Scientist: The target is a ferredoxin from Ktedonobacteraceae.

Target sequence: MAESSSPLTGQVQDTIRDCLRCHTACMESAVIAKQKQAAHGNVMLDCSELALVTAHMLLRDSPLAGYACQACSSACAHCADVASRIGDTDCANACRACENACTQLVKMVPF

Starting minibinder: VPVRYFRTREDRERTVAILREHLEADLPLIAKFGPGAPPRVVAAAARRAALEPAIQKSEVTGDDSALLPFL

Structure prediction before any mutation:
């Protein structure tokens, strides 16, 4: 049977990893921004928290995970734009990866 | 009440691997900011430090409820 090799199962795990990587990158950028009192630090912190919550909901196979993925995708798109404008390439790349993963997962999982 | 939270050993091992991967990536970052870190960063460090004891307790007792705070 294809249970252990299901494309959806593997994609869920890839999405979890992208969300956790996004959480960590956004947390680092948020701390640096808040130490400089830059206004964009709050957006990055919000994105970091949404990414973490999304990863946890996916880990526990929550029936609410689709809502989190939609919110996380939108937040990551916004945070990637902010990070790009200030030249924070690592955060921007992590946010784009997370945005894309969440968007694709929502398309493949009925909600 | 079921002693095991996960349907299979493989599901538990995959979840634990993901949680450890996150801990390995996150802890050095949290340590980098020291006393100046925002309170949410400090709280995340405390939660992450509890992960390995929780994994070990779950393994020894067969009761995966110790992992629920991390799911």

Colleague: All structures and outcomes here are predicted, not measured, and real binding may differ.

Scientist: What happens with binder mutations His22 to Trp and Phe33 to Lys?

Colleague: The pair scores below the start and is dropped. Both sit in helix 1, but neither design can be reliably placed on the target, so contacts offer no explanation.

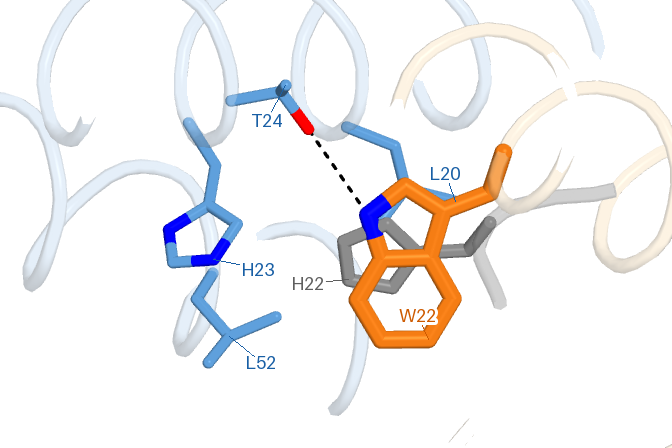
His22 to Trp, with the old side chain gray, the new one orange, and target Leu20, His23, Thr24 and Leu52 blue. Dashes in these pictures mark polar contacts in a single prediction; the text goes by what most predictions agree on, which may be fewer bonds.

Scientist: And Pro35 to Lys, in a loop, with Glu59 to Ile in helix 2?

Colleague: This design scores above the start, and both mutations carry forward. The binder now has a credible placement, though neither new residue consistently touches the target, and their effects can't be separated.

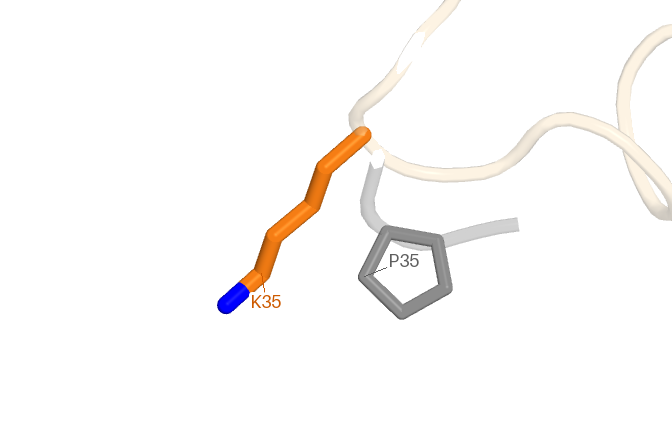
Pro35 to Lys, with no target residue close enough to draw.

Scientist: What about Val3 to Gly in the opening loop?

Colleague: It scores above the best design so far and is kept. Valine rests against target Asp61, whereas glycine only grazes it, and binder Leu71 loses a backbone hydrogen bond to target Arg60. Those losses don't explain the gain.

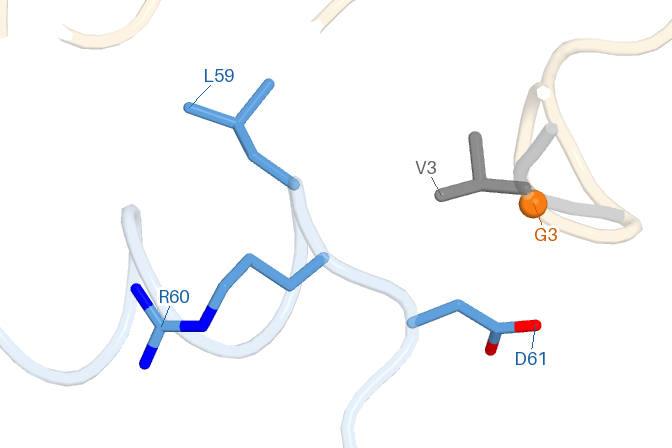
Val3 to Gly beside target Leu59, Arg60 and Asp61.

Scientist: How do Asp11 to Gln and Glu21 to Asp fare in helix 1?

Colleague: They score below the best design so far. Gln11 keeps the contacts with target Thr9 and Gln13 but loses the hydrogen bond to target Ser5. The salt bridge to target Arg21 also goes, perhaps because aspartate is one carbon shorter than glutamate.

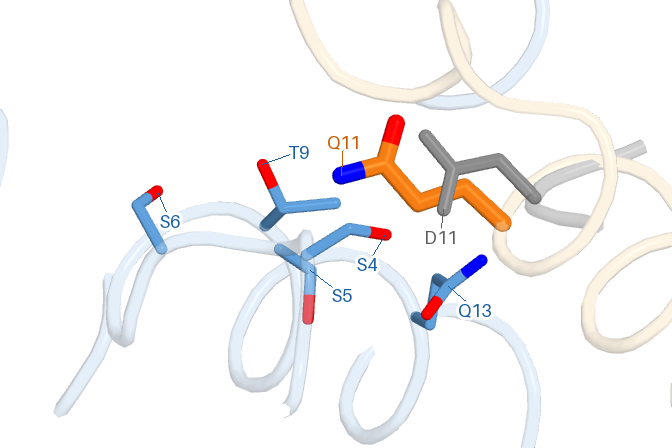
Asp11 to Gln among target Ser4, Ser5, Ser6, Thr9 and Gln13.

Scientist: What does Ile18 to Arg do in that helix?

Colleague: It scores far below the best design so far. Ile18 lies against target Gln13 and Arg17, and with arginine the binder has no dependable placement. A long, positive side chain probably suits this spot beside a target arginine poorly.

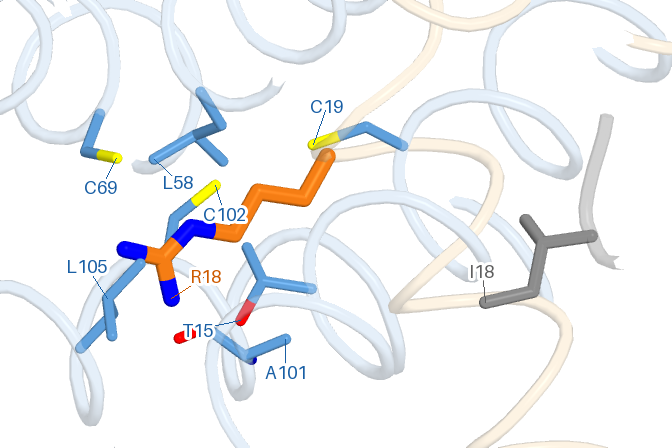
Ile18 to Arg, overlaid on the earlier design's pose, with target residues including Thr15, Cys19 and Leu58.

Scientist: And Arg20 to Glu, also in helix 1?

Colleague: That scores above the best design so far and stays. Neither side chain has a lasting target contact, so the effect may be indirect. Binder Phe6 gains packing against target Val12, and binder Gln56 against target His56 and Leu59, while binder Pro38 leaves target Val31.

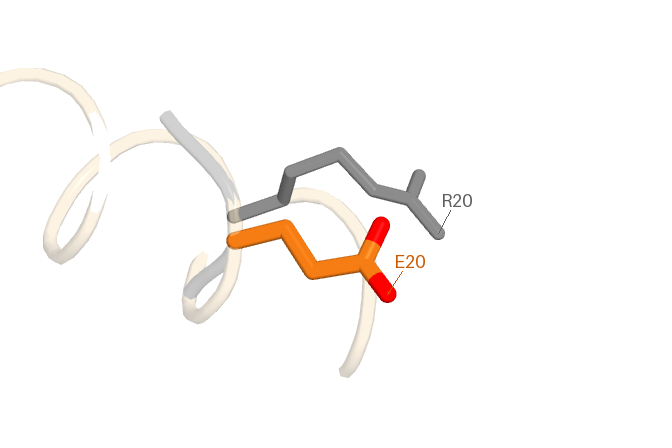
Arg20 to Glu, with no target residue within drawing range.

Scientist: What comes of Pro2 to Ala, Pro28 to Arg and Leu68 to Arg?

Colleague: The round scores about level with the best design so far, and none is retained. These positions, in the opening loop, helix 1 and helix 3, make no consistent target contact before or after. Elsewhere, gains along helix 1 may offset losses at binder Arg4 and Tyr5.

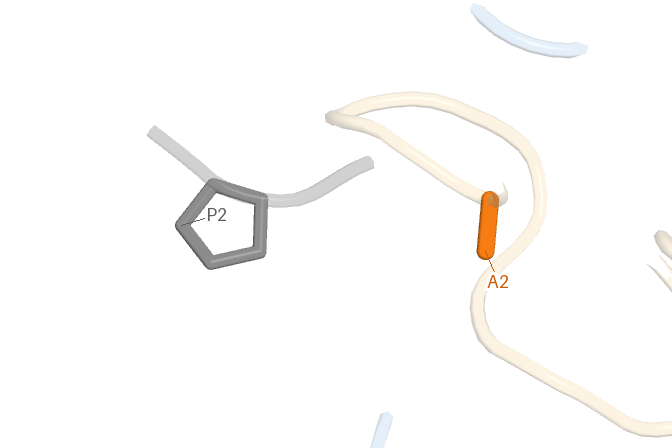
Pro2 to Ala, with the old binder overlaid on the new pose and no target residue nearby.

Scientist: How about Arg7 to Gln, His22 to Ala and Lys32 to Gln?

Colleague: Together they score far below the best design so far. Loop position 7 loses its contact with target Glu3. In helix 1, Ala22 still touches target Leu20, but neutral Gln32 gives up lysine's salt bridge to target Glu28. Removing positive charges near acidic residues plausibly contributes.

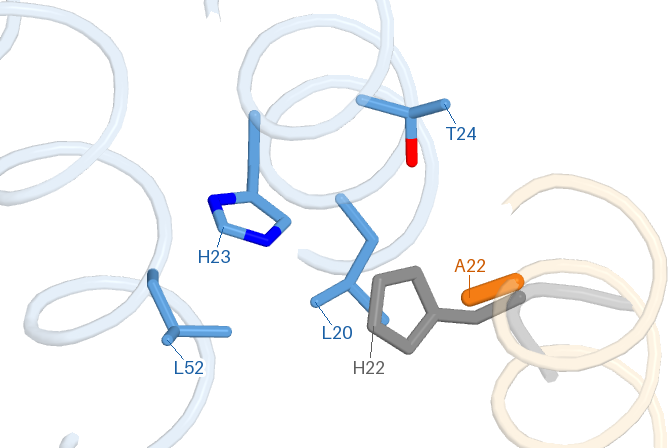
His22 to Ala near target Leu20, His23, Thr24 and Leu52.

Scientist: What follows from Phe6 to Tyr, Arg14 to Trp and Phe33 to Pro?

Colleague: This variant scores far below the best design so far, and its placement becomes uncertain. Previously, Phe6 nestles against a patch including target Val12, Ile16 and Leu59, Arg14 bonds with target Gln13 and Asp14, and Phe33 covers target Glu28, Val31 and Ile32. Proline may distort helix 1, but any of the mutations could be responsible.

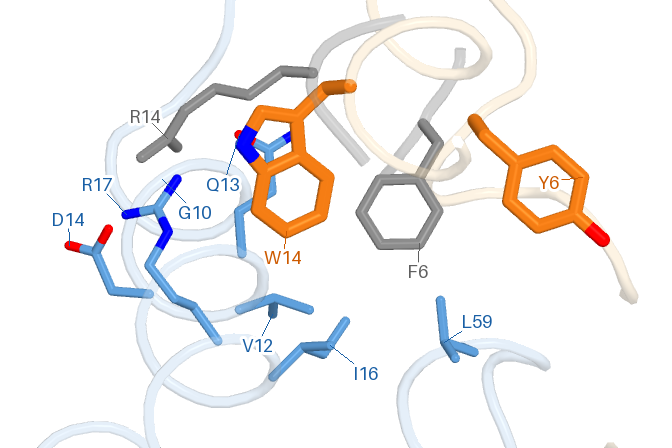
Arg14 to Trp and Phe6 to Tyr, with target residues including Val12, Gln13, Asp14 and Leu59.

Scientist: And Arg4 to Lys, Glu21 to Gln and Glu52 to Asp?

Colleague: They score far below the best design so far. Lys4 still touches target Asp61 but lacks arginine's salt bridge and backbone hydrogen bond there, and its bond to the backbone of target Pro110. Gln21 loses the salt bridge to target Arg21, Asp52 in helix 2 leaves target His56, and the binder shifts. Similar side chains need not be interchangeable.

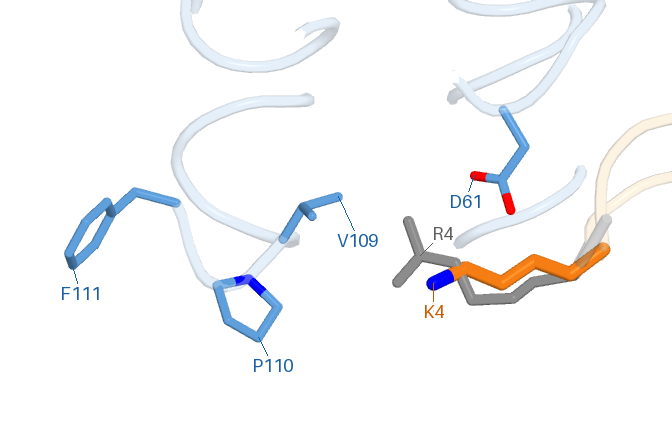
Arg4 to Lys beside target Asp61, Val109, Pro110 and Phe111.

Scientist: What about Arg4 to Asp, Glu21 to Arg and Ala25 to Val?

Colleague: That set scores far below the best design so far, with no trustworthy placement. Ala25 only brushes target Thr24 beforehand, so the charge reversals seem likelier causes: they would turn salt bridges with target Asp61 and Arg21 into repulsions.

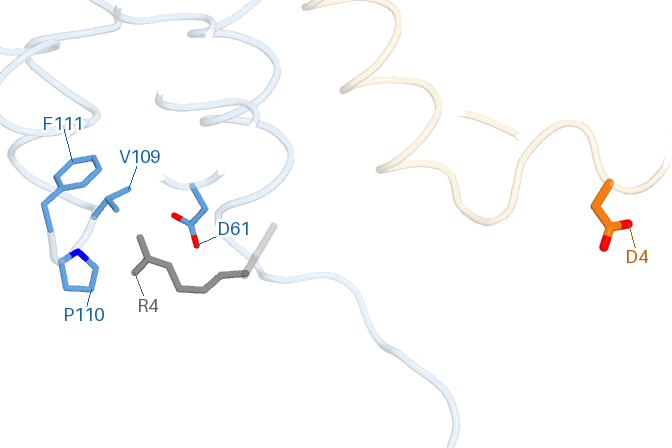
Arg4 to Asp, overlaid on the earlier design's pose, with target Asp61, Val109, Pro110 and Phe111.

Scientist: How does helix 1 take Ile18 to Arg, Leu19 to Ala and His22 to Asn?

Colleague: The result scores far below the best design so far and can't be placed reliably. The original residues contact target Gln13 and Arg17, Leu59, and Leu20, respectively. Arg18 is damaging alone, so this says little about the other two.

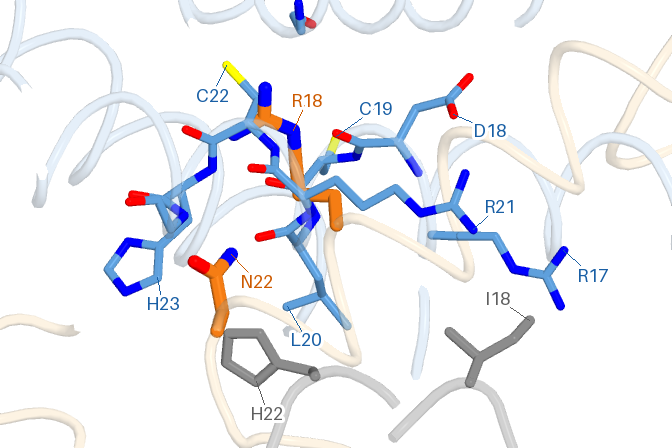
Ile18 to Arg and His22 to Asn, overlaid on the earlier design's pose, with target residues including Arg17, Leu20 and Arg21.

Scientist: What happens with Asp26 to Gln, Pro28 to Arg and Pro53 to Phe?

Colleague: This round scores far above the best design so far, and all three carry forward. The contacts hardly explain it. Position 26 trades a hydrogen bond to target Thr24 for a glancing touch, Arg28 skims target Glu28, and Phe53 has no regular partner. Binder Ala25 settles onto target Thr24, while the opening loop loses some packing. Replacing prolines may steady helices 1 and 2, although Arg28 brings no net gain in its earlier combination.

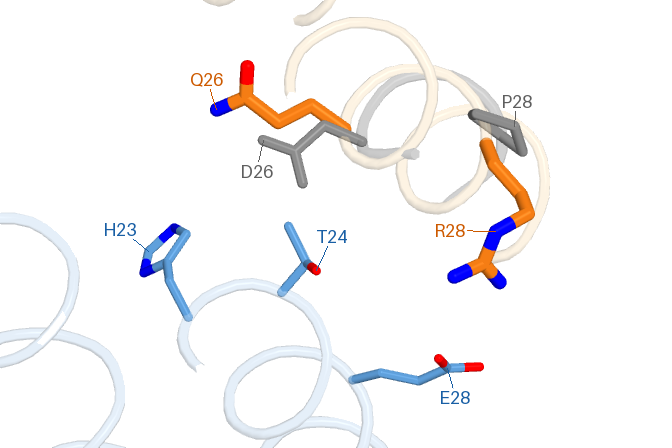
Asp26 to Gln and Pro28 to Arg near target His23, Thr24 and Glu28.

Scientist: And Ile18 to Asp, Arg28 to Lys and Ile59 to Tyr?

Colleague: They score below the best design so far. Asp18 touches target Arg17 without forming a salt bridge and loses target Gln13. Lys28 loses the faint contact with target Glu28, while Tyr59 lies against target Arg60, as Ile59 now does. Binder Arg4 also loses hydrogen bonds.

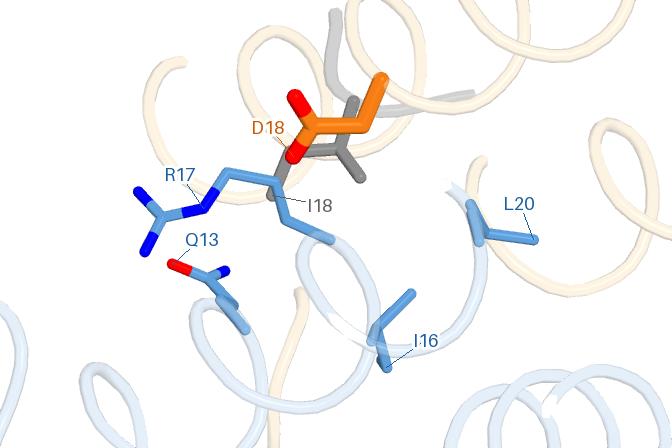
Ile18 to Asp beside target Gln13, Ile16, Arg17 and Leu20.

Scientist: What does Phe6 to Arg do alone?

Colleague: It scores below the best design so far. The ring's packing against target Val12, Gln13 and Leu59 gives way to a salt bridge with target Asp61, which binder Arg4 loses. The loop apparently sacrifices hydrophobic contact just to swap one arginine for another.

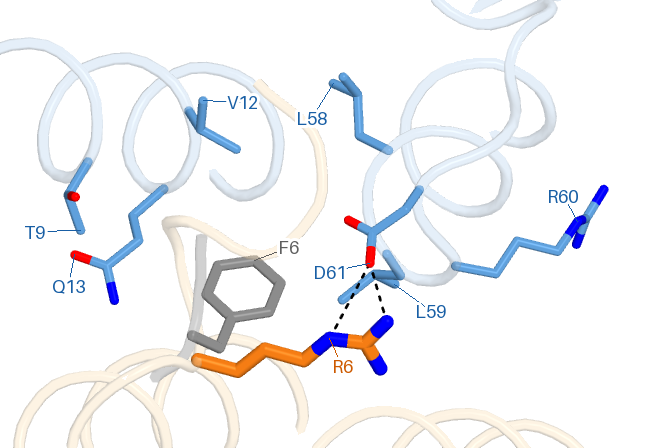
Phe6 to Arg, with target residues including Val12, Gln13, Leu59 and Asp61.

Scientist: How about Val60 to Glu in helix 2?

Colleague: That mutation scores far below the best design so far. Valine only grazes target Leu59, and glutamate holds no contact, which seems too little to explain the drop. The effect may spread: binder Ala25 and Leu29 leave target Thr24, and binder Arg4 loses its bond to target Pro110.

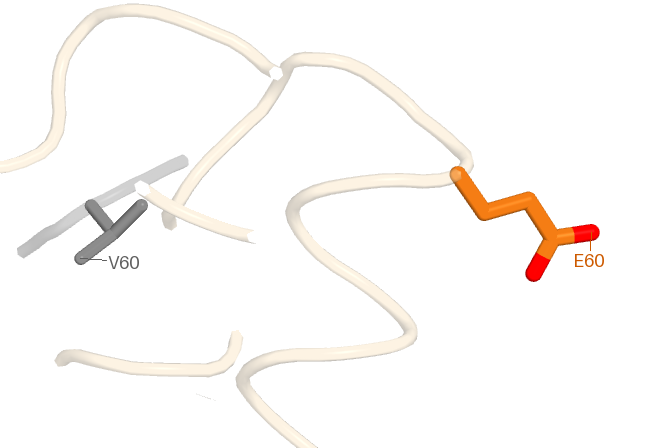
Val60 to Glu, with the old binder overlaid on the new pose and no target residue near enough to show.

Scientist: What comes of Arg4 to Lys with Arg14 to Pro?

Colleague: The pair scores below the best design so far. Lys4 keeps the backbone hydrogen bond to target Asp61 and touches target Val109, but loses the salt bridge and the bond to target Pro110. Pro14 still meets target Gln13, without arginine's hydrogen bond there or its salt bridge to target Asp14, and may strain helix 1.

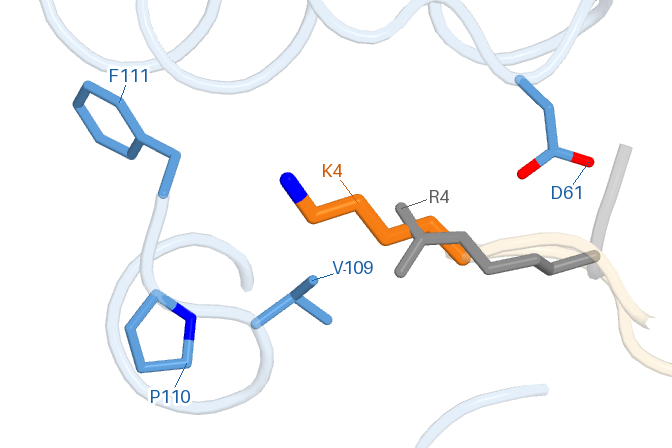
Arg4 to Lys, with the old binder overlaid on the new pose, near target Asp61, Val109, Pro110 and Phe111.

Scientist: And Asp11 to Ala, Ile18 to Leu and Arg28 to Phe?

Colleague: This combination scores below the best design so far. Ala11 retains the backbone hydrogen bond to target Gln13 but loses target Ser5 and Thr9, and Phe28 finds no stable partner. Leu18 keeps target Arg17 but not Gln13, hinting that isoleucine's shape matters as well as its hydrophobicity.

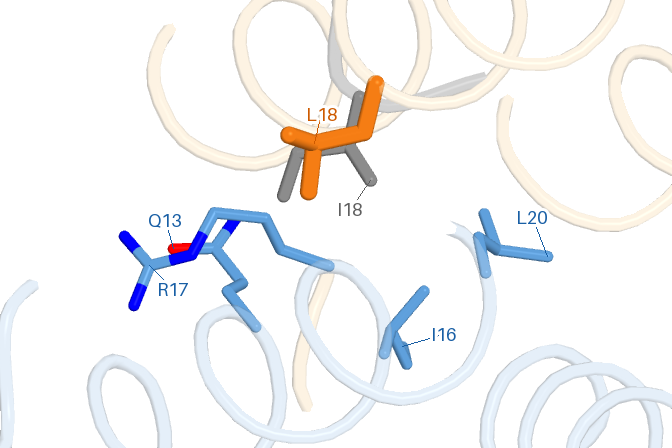
Ile18 to Leu among target Gln13, Ile16, Arg17 and Leu20.

Scientist: What about Glu21 to Trp?

Colleague: It scores below the best design so far. Tryptophan lies against target Leu20 and Arg21, but the salt bridge to the latter disappears, as do contacts from binder Arg4, Thr8 and Ala25. Every replacement tried here fits a preference for both glutamate's charge and its reach.

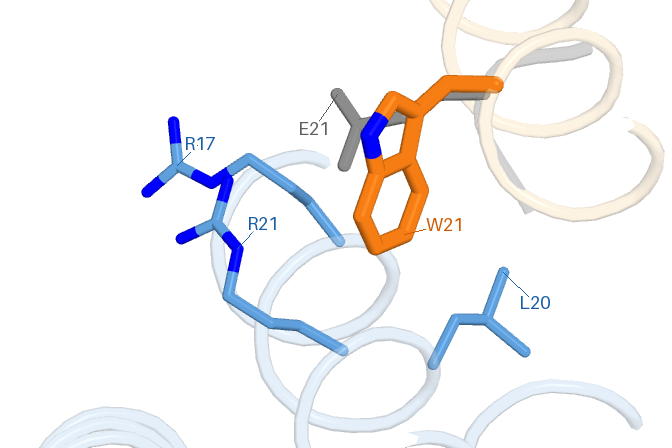
Glu21 to Trp beside target Arg17, Leu20 and Arg21.

Scientist: Which design is best overall?

Colleague: The one combining Val3 to Gly, Arg20 to Glu, Asp26 to Gln, Pro28 to Arg, Pro35 to Lys, Pro53 to Phe and Glu59 to Ile. It scores far above the start, with a confidently predicted interface.

Final sequence: VPGRYFRTREDRERTVAILEEHLEAQLRLIAKFGKGAPPRVVAAAARRAALEFAIQKSIVTGDDSALLPFL

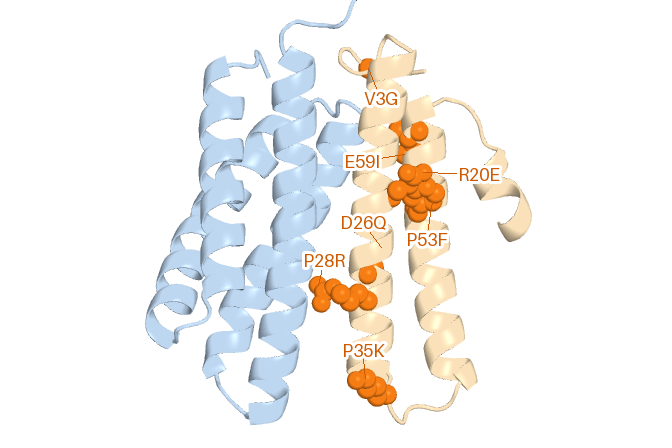
The whole final complex, with the target pale blue, the binder pale orange and side chains that differ from the start as orange spheres.

Scientist: What does this target want from a binder?

Colleague: In the opening loop, the predictions favor Arg4 reaching target Asp61 and Pro110, and hydrophobic Phe6 against target Val12 and Leu59. Along helix 1, they favor branched, nonpolar Ile18 against target Gln13 and Arg17, and acidic Glu21 opposite target Arg21. Single mutations support the choices at 6, 18 and 21.

Evidence from combined mutations is less certain. Besides Arg4, it favors Asp11 hydrogen bonding to target Ser5, positive Arg14 and Lys32 opposite target Asp14 and Glu28, and aromatic Phe33 over target Val31 and Ile32. In helix 2, Glu52, Gln56 and Ile59 cover target His56, Leu59 and Arg60.

The predictions disfavor arginine at binder position 6 or 18, glutamate at 60, and giving up the salt bridges. They favor preserving the main contacts while varying the edges and outward positions, including helical prolines, where most of the retained mutations lie.